# Side-chain changes in a minibinder against an HTH LytTR-type domain

This site on a bacterial HTH LytTR-type domain-containing protein mixes nonpolar and charged side chains across a surface made largely of strands and loops. A binder must cover the nonpolar patches while compensating the polar groups it separates from water.

Target sequence: MKLTVEEHPGLPDIEVDIRCPSIDRRVEAIVAAANAAERRLLGANEQGTFILEPAQVLYAESVDGRSFLYGRDRVLESPLRLYELEAELAGSEFVRASKSLLVNFDAVRGLRPYPNARIELILENGEHLIASRQYAPAIKRKIGL

Starting design, a helical minibinder of 63 residues: MTDEELERILERLEEEHQAEIKELFENMRGDSPKAQRRAAAALRQEFYQKYLAAFEAFYRSNQ

Folding the sequences together gives this model.
Amino acid sequence: MKLTVEEHPGLPDIEVDIRCPSIDRRVEAIVAAANAAERRLLGANEQGTFILEPAQVLYAESVDGRSFLYGRDRVLESPLRLYELEAELAGSEFVRASKSLLVNFDAVRGLRPYPNARIELILENGEHLIASRQYAPAIKRKIGL
Amino acid sequence: MTDEELERILERLEEEHQAEIKELFENMRGDSPKAQRRAAAALRQEFYQKYLAAFEAFYRSNQ
Repeated sequence: MKLTVEEHPGLPDIEVDIRCPSIDRRVEAIVAAANAAERRLLGANEQGTFILEPAQVLYAESVDGRSFLYGRDRVLESPLRLYELEAELAGSEFVRASKSLLVNFDAVRGLRPYPNARIELILENGEHLIASRQYAPAIKRKIGL
Repeated sequence: MTDEELERILERLEEEHQAEIKELFENMRGDSPKAQRRAAAALRQEFYQKYLAAFEAFYRSNQ
């Protein structure tokens, strides 16, 4: 795959042009990443509702049917249920890790397998998350294991 | 300890953590965003340590 990036200061926005012999899994992954880069999420706290980029979220957690977006310095409540967030972030680096966790794999720096098919996820900020056995196969596929 | 017993312990720990996080957010209304974030991380660290302890007990029982 040949990749070239050119800066054109006068260009009003990013242009992505993919030349390929056929649309395959690799092309689909590139398109999904481009679409994900334009996504916005909503999150709220007592100070108001904020628009944020998915890259600002390390993981999302469902607590009593409410979804919380964990950034580096704040937690915001999403108006979406966890399964809706998962759908909105399809094709991105977010992976469902348990019934209650959706994890941004761009924020994961390490993994360790545990007994009973659990996986420990070590985040860039030092936090540890536990992926359940039900979701371990999806995590392994995401990282190519 | 059996695999089924370990699984039940882990599920109970997860349920307890869910309850603790819910209570934390209710009790920390009005606190700064950074304070809420740090408290949630501290609770998760406590939960993670309990998870490790359950695995350690499982390993010892299967020696």

All structures and outcomes here are computed predictions, untested by experiment. Each variant is made from the running best, initially the starting design, and compared with it. Residues belong to the binder unless assigned to the target.

## 1. R29M+G30Y+R37K

R29M+G30Y+R37K appears to impair predicted binding severely. In the starting design, R37 on helix 2 lies against target Y70, D73, R74 and V75, hydrogen-bonds to the target G71 backbone and pairs with target E127. In the loop, the G30 backbone bonds to target E46, while R29 sits near the like-charged target R66. The variant cannot be placed reliably, and no single change can be blamed.

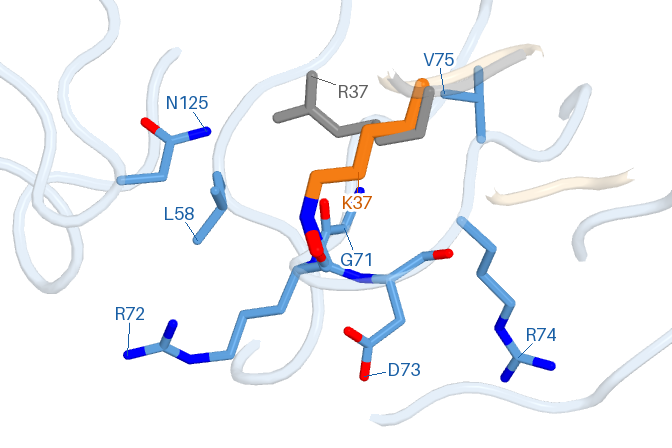
R37K near target G71, D73 and V75, with the old side chain gray, the new one orange and target residues blue. The close-ups each come from a single predicted structure, whose polar contacts are dashed; the text follows the consensus of the predictions, so the two can differ.

## 2. E7W+Q18H+Q45Y

The predicted binding outcome for E7W+Q18H+Q45Y is a large loss. On helix 1, W7 gives up the glutamate's hydrogen bond to target N116 and salt bridge with target R118. H18 trades a bond to the target S62 backbone for contacts with target E61 and V63, and Y45 finds no lasting partner. I21 and K22 also lose target V63 and D64, suggesting that helix 1 sits less well.

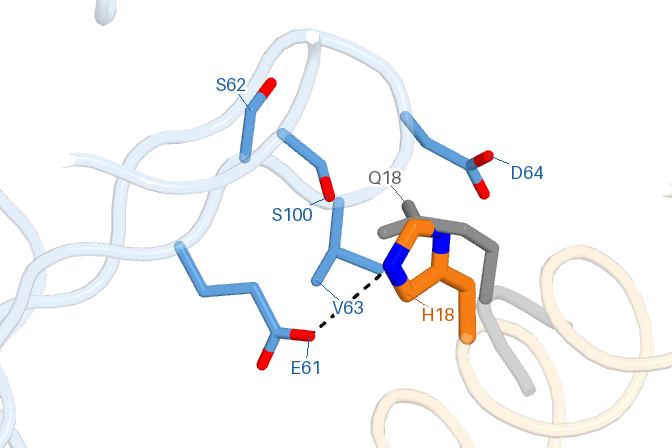
Q18H beside target E61, S62 and V63.

## 3. R44F+F55W

The modelled grip of the R44F+F55W variant loosens sharply, leaving no dependable bound structure. On helix 2, R44 originally hydrogen-bonds to target Y59 and pairs with target E61, neither of which phenylalanine can do. F55 rests against target Y114, P115 and R118, where tryptophan may be too bulky.

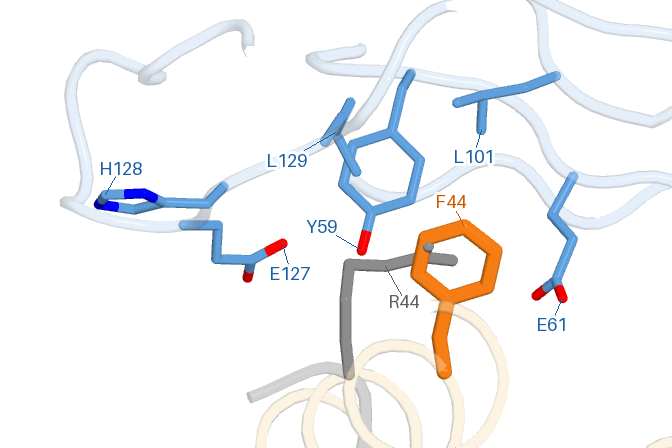
R44F near target Y59, E61 and L129.

## 4. E7W+L52F+F55W

E7W+L52F+F55W appears to weaken predicted binding greatly. It removes the E7 charge that pairs with target R118 and enlarges both L52 and F55, which meet target Y114. Crowding is plausible, although the variant's placement is too uncertain to show it.

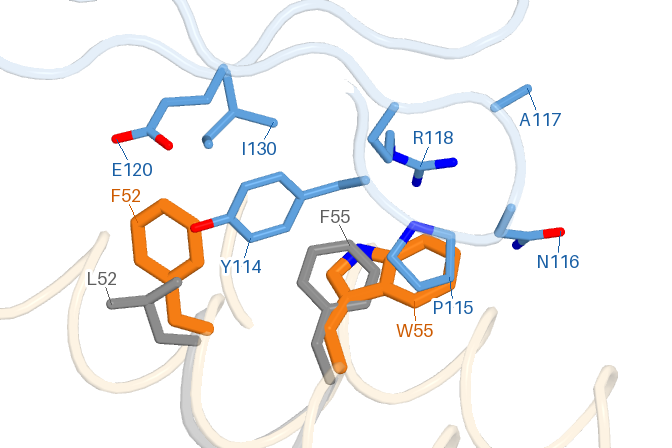
F55W and L52F laid onto the earlier design's pose, near target Y114, P115 and R118.

## 5. K22R+R37W

For K22R+R37W, the computed outcome is a large loss of binding, with no credible docked arrangement. R22 keeps the positive charge that K22 offers target D64, whereas W37 cannot form a salt bridge with target E127. That makes position 37 the likelier cause.

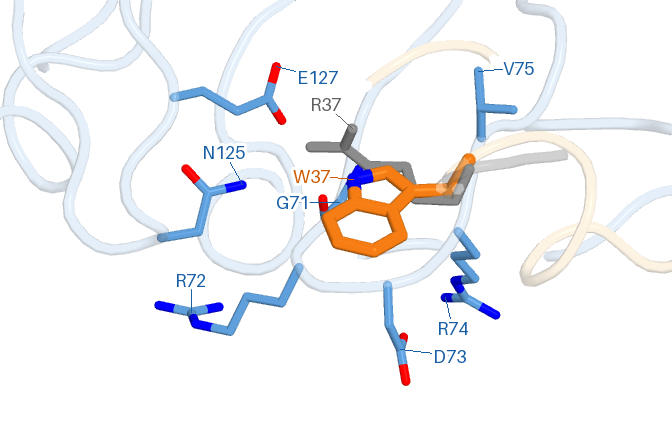
R37W near target D73, V75 and E127.

## 6. I21Y+F25Y+L52A

The predicted grip of I21Y+F25Y+L52A loosens drastically, and its contacts are unresolved. In the running best, I21 covers target V63, F25 meets target F68 and V75, and L52 touches target Y114. The tyrosines may force hydroxyls onto a nonpolar patch, while alanine probably falls short of its partner.

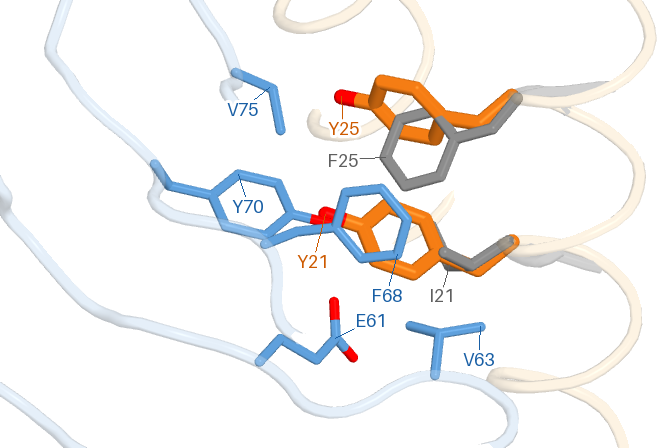
I21Y and F25Y laid onto the earlier design's pose, near target V63, F68 and V75.

## 7. H17K+R29H+Y48L

H17K+R29H+Y48L appears to leave predicted binding about the same and is not kept. K17 gains a salt bridge with target E61, and H29 replaces a like-charge approach to target R66 with a hydrogen bond to target E46. L48 still contacts target H128 and I130 but loses the tyrosine's bonds to target Y114 and E120, and Y51 loses target R118 and I130. The gains and losses may cancel.

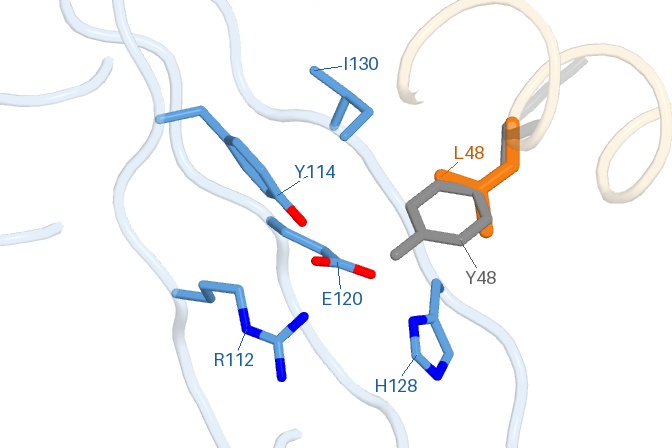
Y48L among target Y114, E120, H128 and I130.

## 8. E7R+R37D

Against the running best, E7R+R37D is a large predicted loss. Both changes reverse a charge in a salt bridge: R7 would face target R118, and D37 target E127. Repulsion is a reasonable inference, though no trustworthy complex emerges.

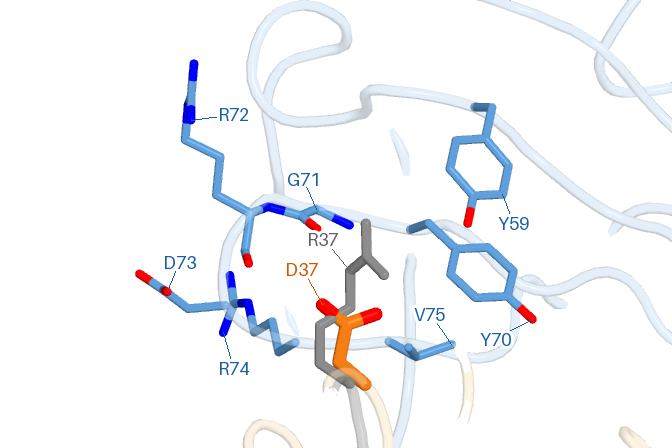
R37D laid onto the earlier design's pose, near target Y70, D73 and V75.

## 9. D3N+R37E

The computed grip of D3N+R37E loosens greatly, with no settled binding position. D3 only grazes target N116, so suspicion falls on E37, which would bring a negative charge toward target D73 and E127.

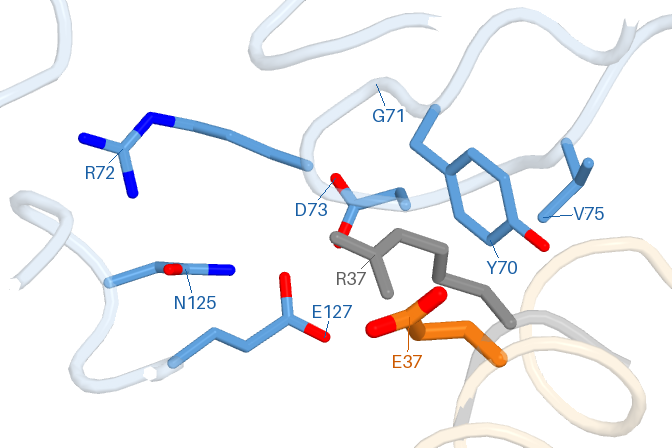
R37E laid onto the earlier design's pose, near target Y70, D73 and E127.

## 10. K34R+Y48R+F58L

K34R+Y48R+F58L appears to impair modelled binding severely, and the new contacts cannot be assigned. R34 preserves the charge beside target D73, and F58 only brushes target P115 to begin with. Y48R is chemically the harshest change, putting a charge where a ring lies against target H128 and I130, but its effect is not isolated.

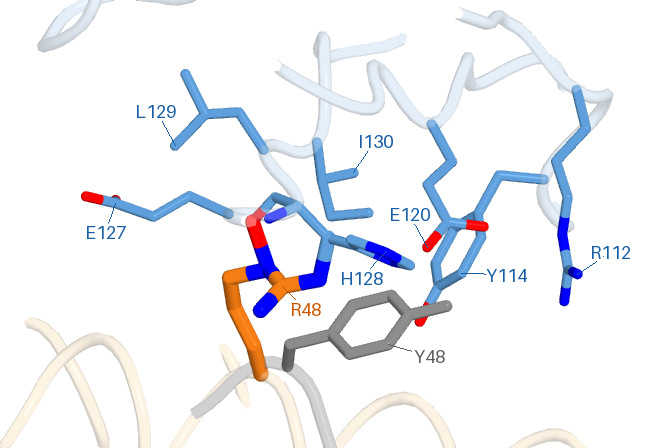
Y48R near target R112, E120, H128 and I130.

## 11. K34R+F55Y+Y59S

The predicted binding outcome for K34R+F55Y+Y59S is a gain, and this variant becomes the running best. R34 adds a salt bridge with target D73. Y55 stays against target Y114 and P115, losing target R118 but hydrogen-bonding to the target P115 backbone, while S59 relinquishes contact with that proline. Elsewhere, Q18 bonds to target E61 and R44 pairs with target E127. The added polar contacts plausibly outweigh the lost packing.

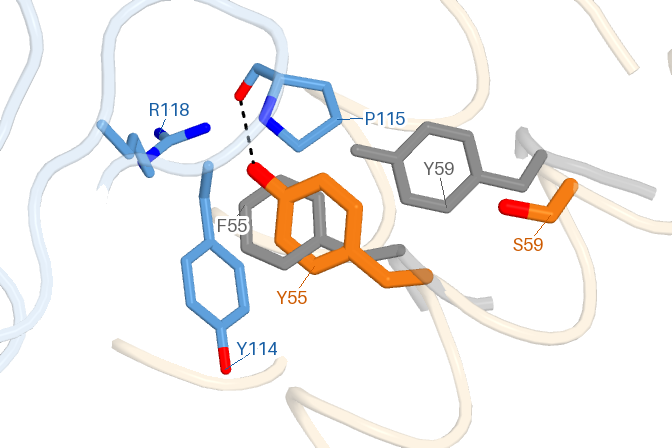
F55Y and Y59S beside target Y114, P115 and R118.

## 12. I21L+Y48F

The modelled grip of I21L+Y48F tightens, and both changes are carried forward. L21 covers target V63 as isoleucine does. F48 loses the hydrogen bond to target E120 but stays against target E120 and H128 and reaches target I130, suggesting that the hydroxyl is dispensable.

P33 now meets target R74 and forms a backbone hydrogen bond with target V75. Conversely, F25, G30 and A41 lose contacts with target Y70, E46 and E127 respectively, and E26 approaches the like-charged target D64. The gain may therefore reflect a broader reseating of the binder.

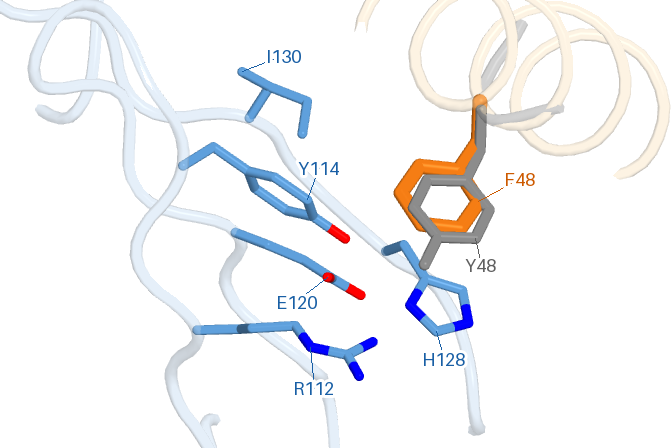
Y48F among target E120, H128 and I130.

## 13. L6V+A40V

L6V+A40V appears to impair predicted binding. V6 remains marginal near target N116, while V40 on helix 2 makes fuller contact with target Y70. F25, R34 and Y51 also gain contacts, but P33 loses its hold on target R74, V75 and L76. Added bulk at position 40 may lift the start of helix 2.

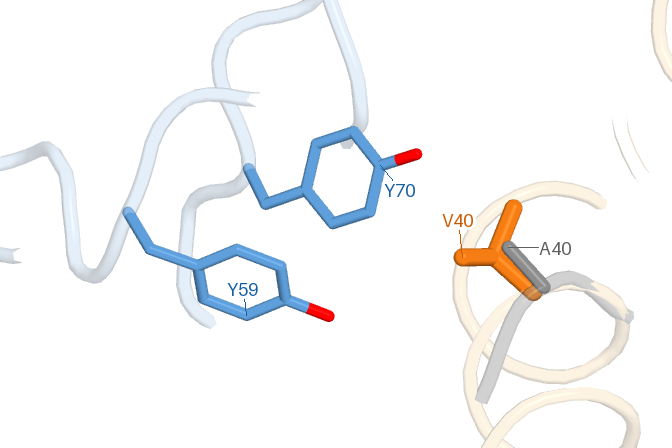
A40V beside target Y59 and Y70.

## 14. F25W+R37T

The computed binding outcome for F25W+R37T is a loss. W25 retains target F68 and V75 and adds packing and a hydrogen bond with target Y70. The short T37 bonds to the target R74 backbone but forfeits the arginine's network, including target E127, and P33 loses target V75 and L76. The larger ring apparently does not compensate.

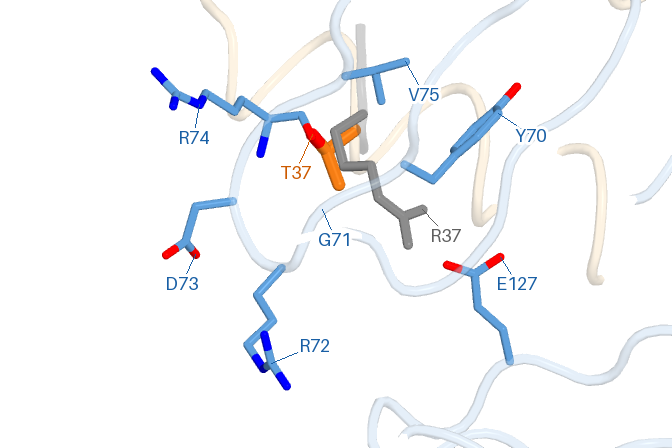
R37T near target Y70, R74 and E127.

## 15. G30R+R37V

The predicted grip of G30R+R37V loosens sharply, and no reliable complex is obtained. Valine lacks the reach and charge with which R37 engages target G71 and E127. Replacing G30, which only skims target E46, may also restrict the binder's loop.

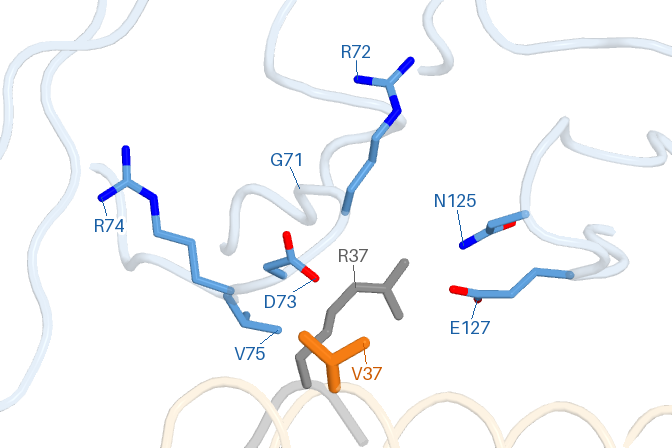
R37V near target G71, D73 and E127.

## 16. R12E+P33S

R12E+P33S appears to have essentially no effect on predicted binding and is not kept. Position 12 has no persistent target partner with either charge. S33 preserves the backbone bond to target V75 and exchanges contact with target R74 and L76 for hydrogen bonds to target N45 and E46, while R34 pairs again with target D73. The trade seems even.

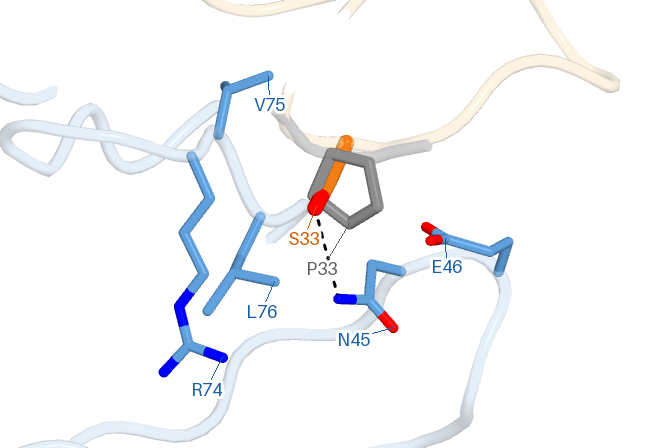
P33S among target N45, E46, V75 and L76.

## 17. Q18M+F48G

Relative to the running best, Q18M+F48G is a large predicted loss, with the binding geometry undetermined. Methionine cannot reproduce the Q18 bond to the target S62 backbone. Glycine removes the ring covering target E120, H128 and I130 and may also destabilize helix 2.

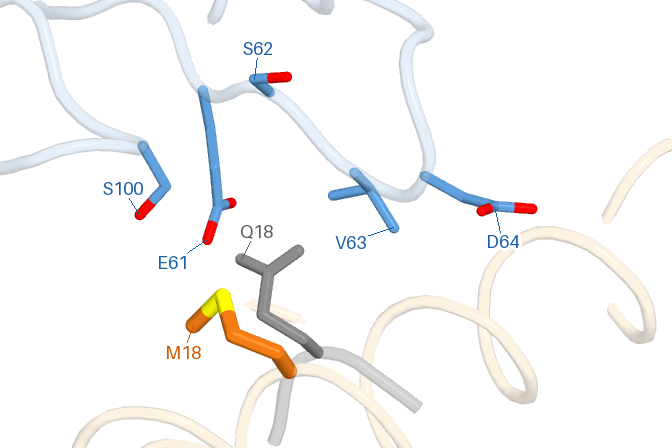
Q18M near target S62, V63 and D64.

## 18. Q18M+P33S+Y55F

The modelled grip of Q18M+P33S+Y55F neither tightens nor loosens appreciably, so the running best stands. M18 swaps the bond to target S62 for nonpolar contact with target V63, and S33 again bonds to target N45, E46 and V75. F55 regains target R118, and L6, R34 and Y51 add contacts. Tolerance of M18 here points to F48G as the main liability in variant 17.

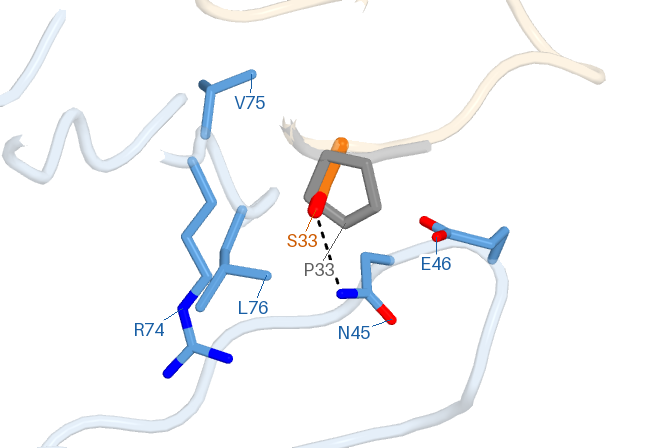
P33S beside target N45, E46, R74 and V75.

## The overall best design

Variant 12 is the best overall. It carries I21L+K34R+Y48F+F55Y+Y59S and is predicted to bind far better than the starting design, with a confidently modelled interface.

Final sequence: MTDEELERILERLEEEHQAELKELFENMRGDSPRAQRRAAAALRQEFFQKYLAAYEAFSRSNQ

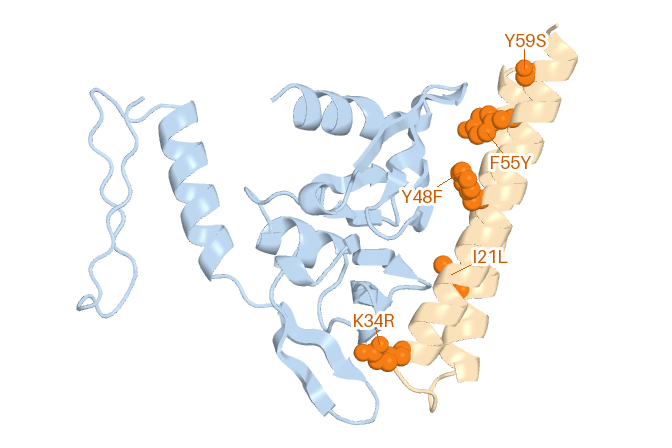
The whole final complex, with the target pale blue, the binder pale orange and side chains that differ from the start as orange spheres.

## What this target wants from a binder

The predictions favor long, positive side chains on helix 2: R37 along target Y70 to V75 and paired with target E127, and R44 at target Y59 and E61. Every variant replacing R37 fares worse, even with lysine, although each also carries other changes. On helix 1, E7 and K22 complement target R118 and D64.

Nonpolar contact comes from L21 on target V63, F25 on target F68 and V75, F48 on target H128 and I130, and L52 on target Y114. Position 55 accepts tyrosine or phenylalanine beside target P115, and position 33 accepts proline or serine, both preserving the backbone bond to target V75.

The predictions disfavor variants that remove or reverse the charges at 7, 37 and 44, or that carry glycine or arginine at 48 or tryptophan at 55. Because the changes come in groups, these assignments remain inferences. Extra contact with target Y70 brings no predicted gain in variants that also lose the backbone bond at 33, so a new contact is best judged alongside what shifts elsewhere.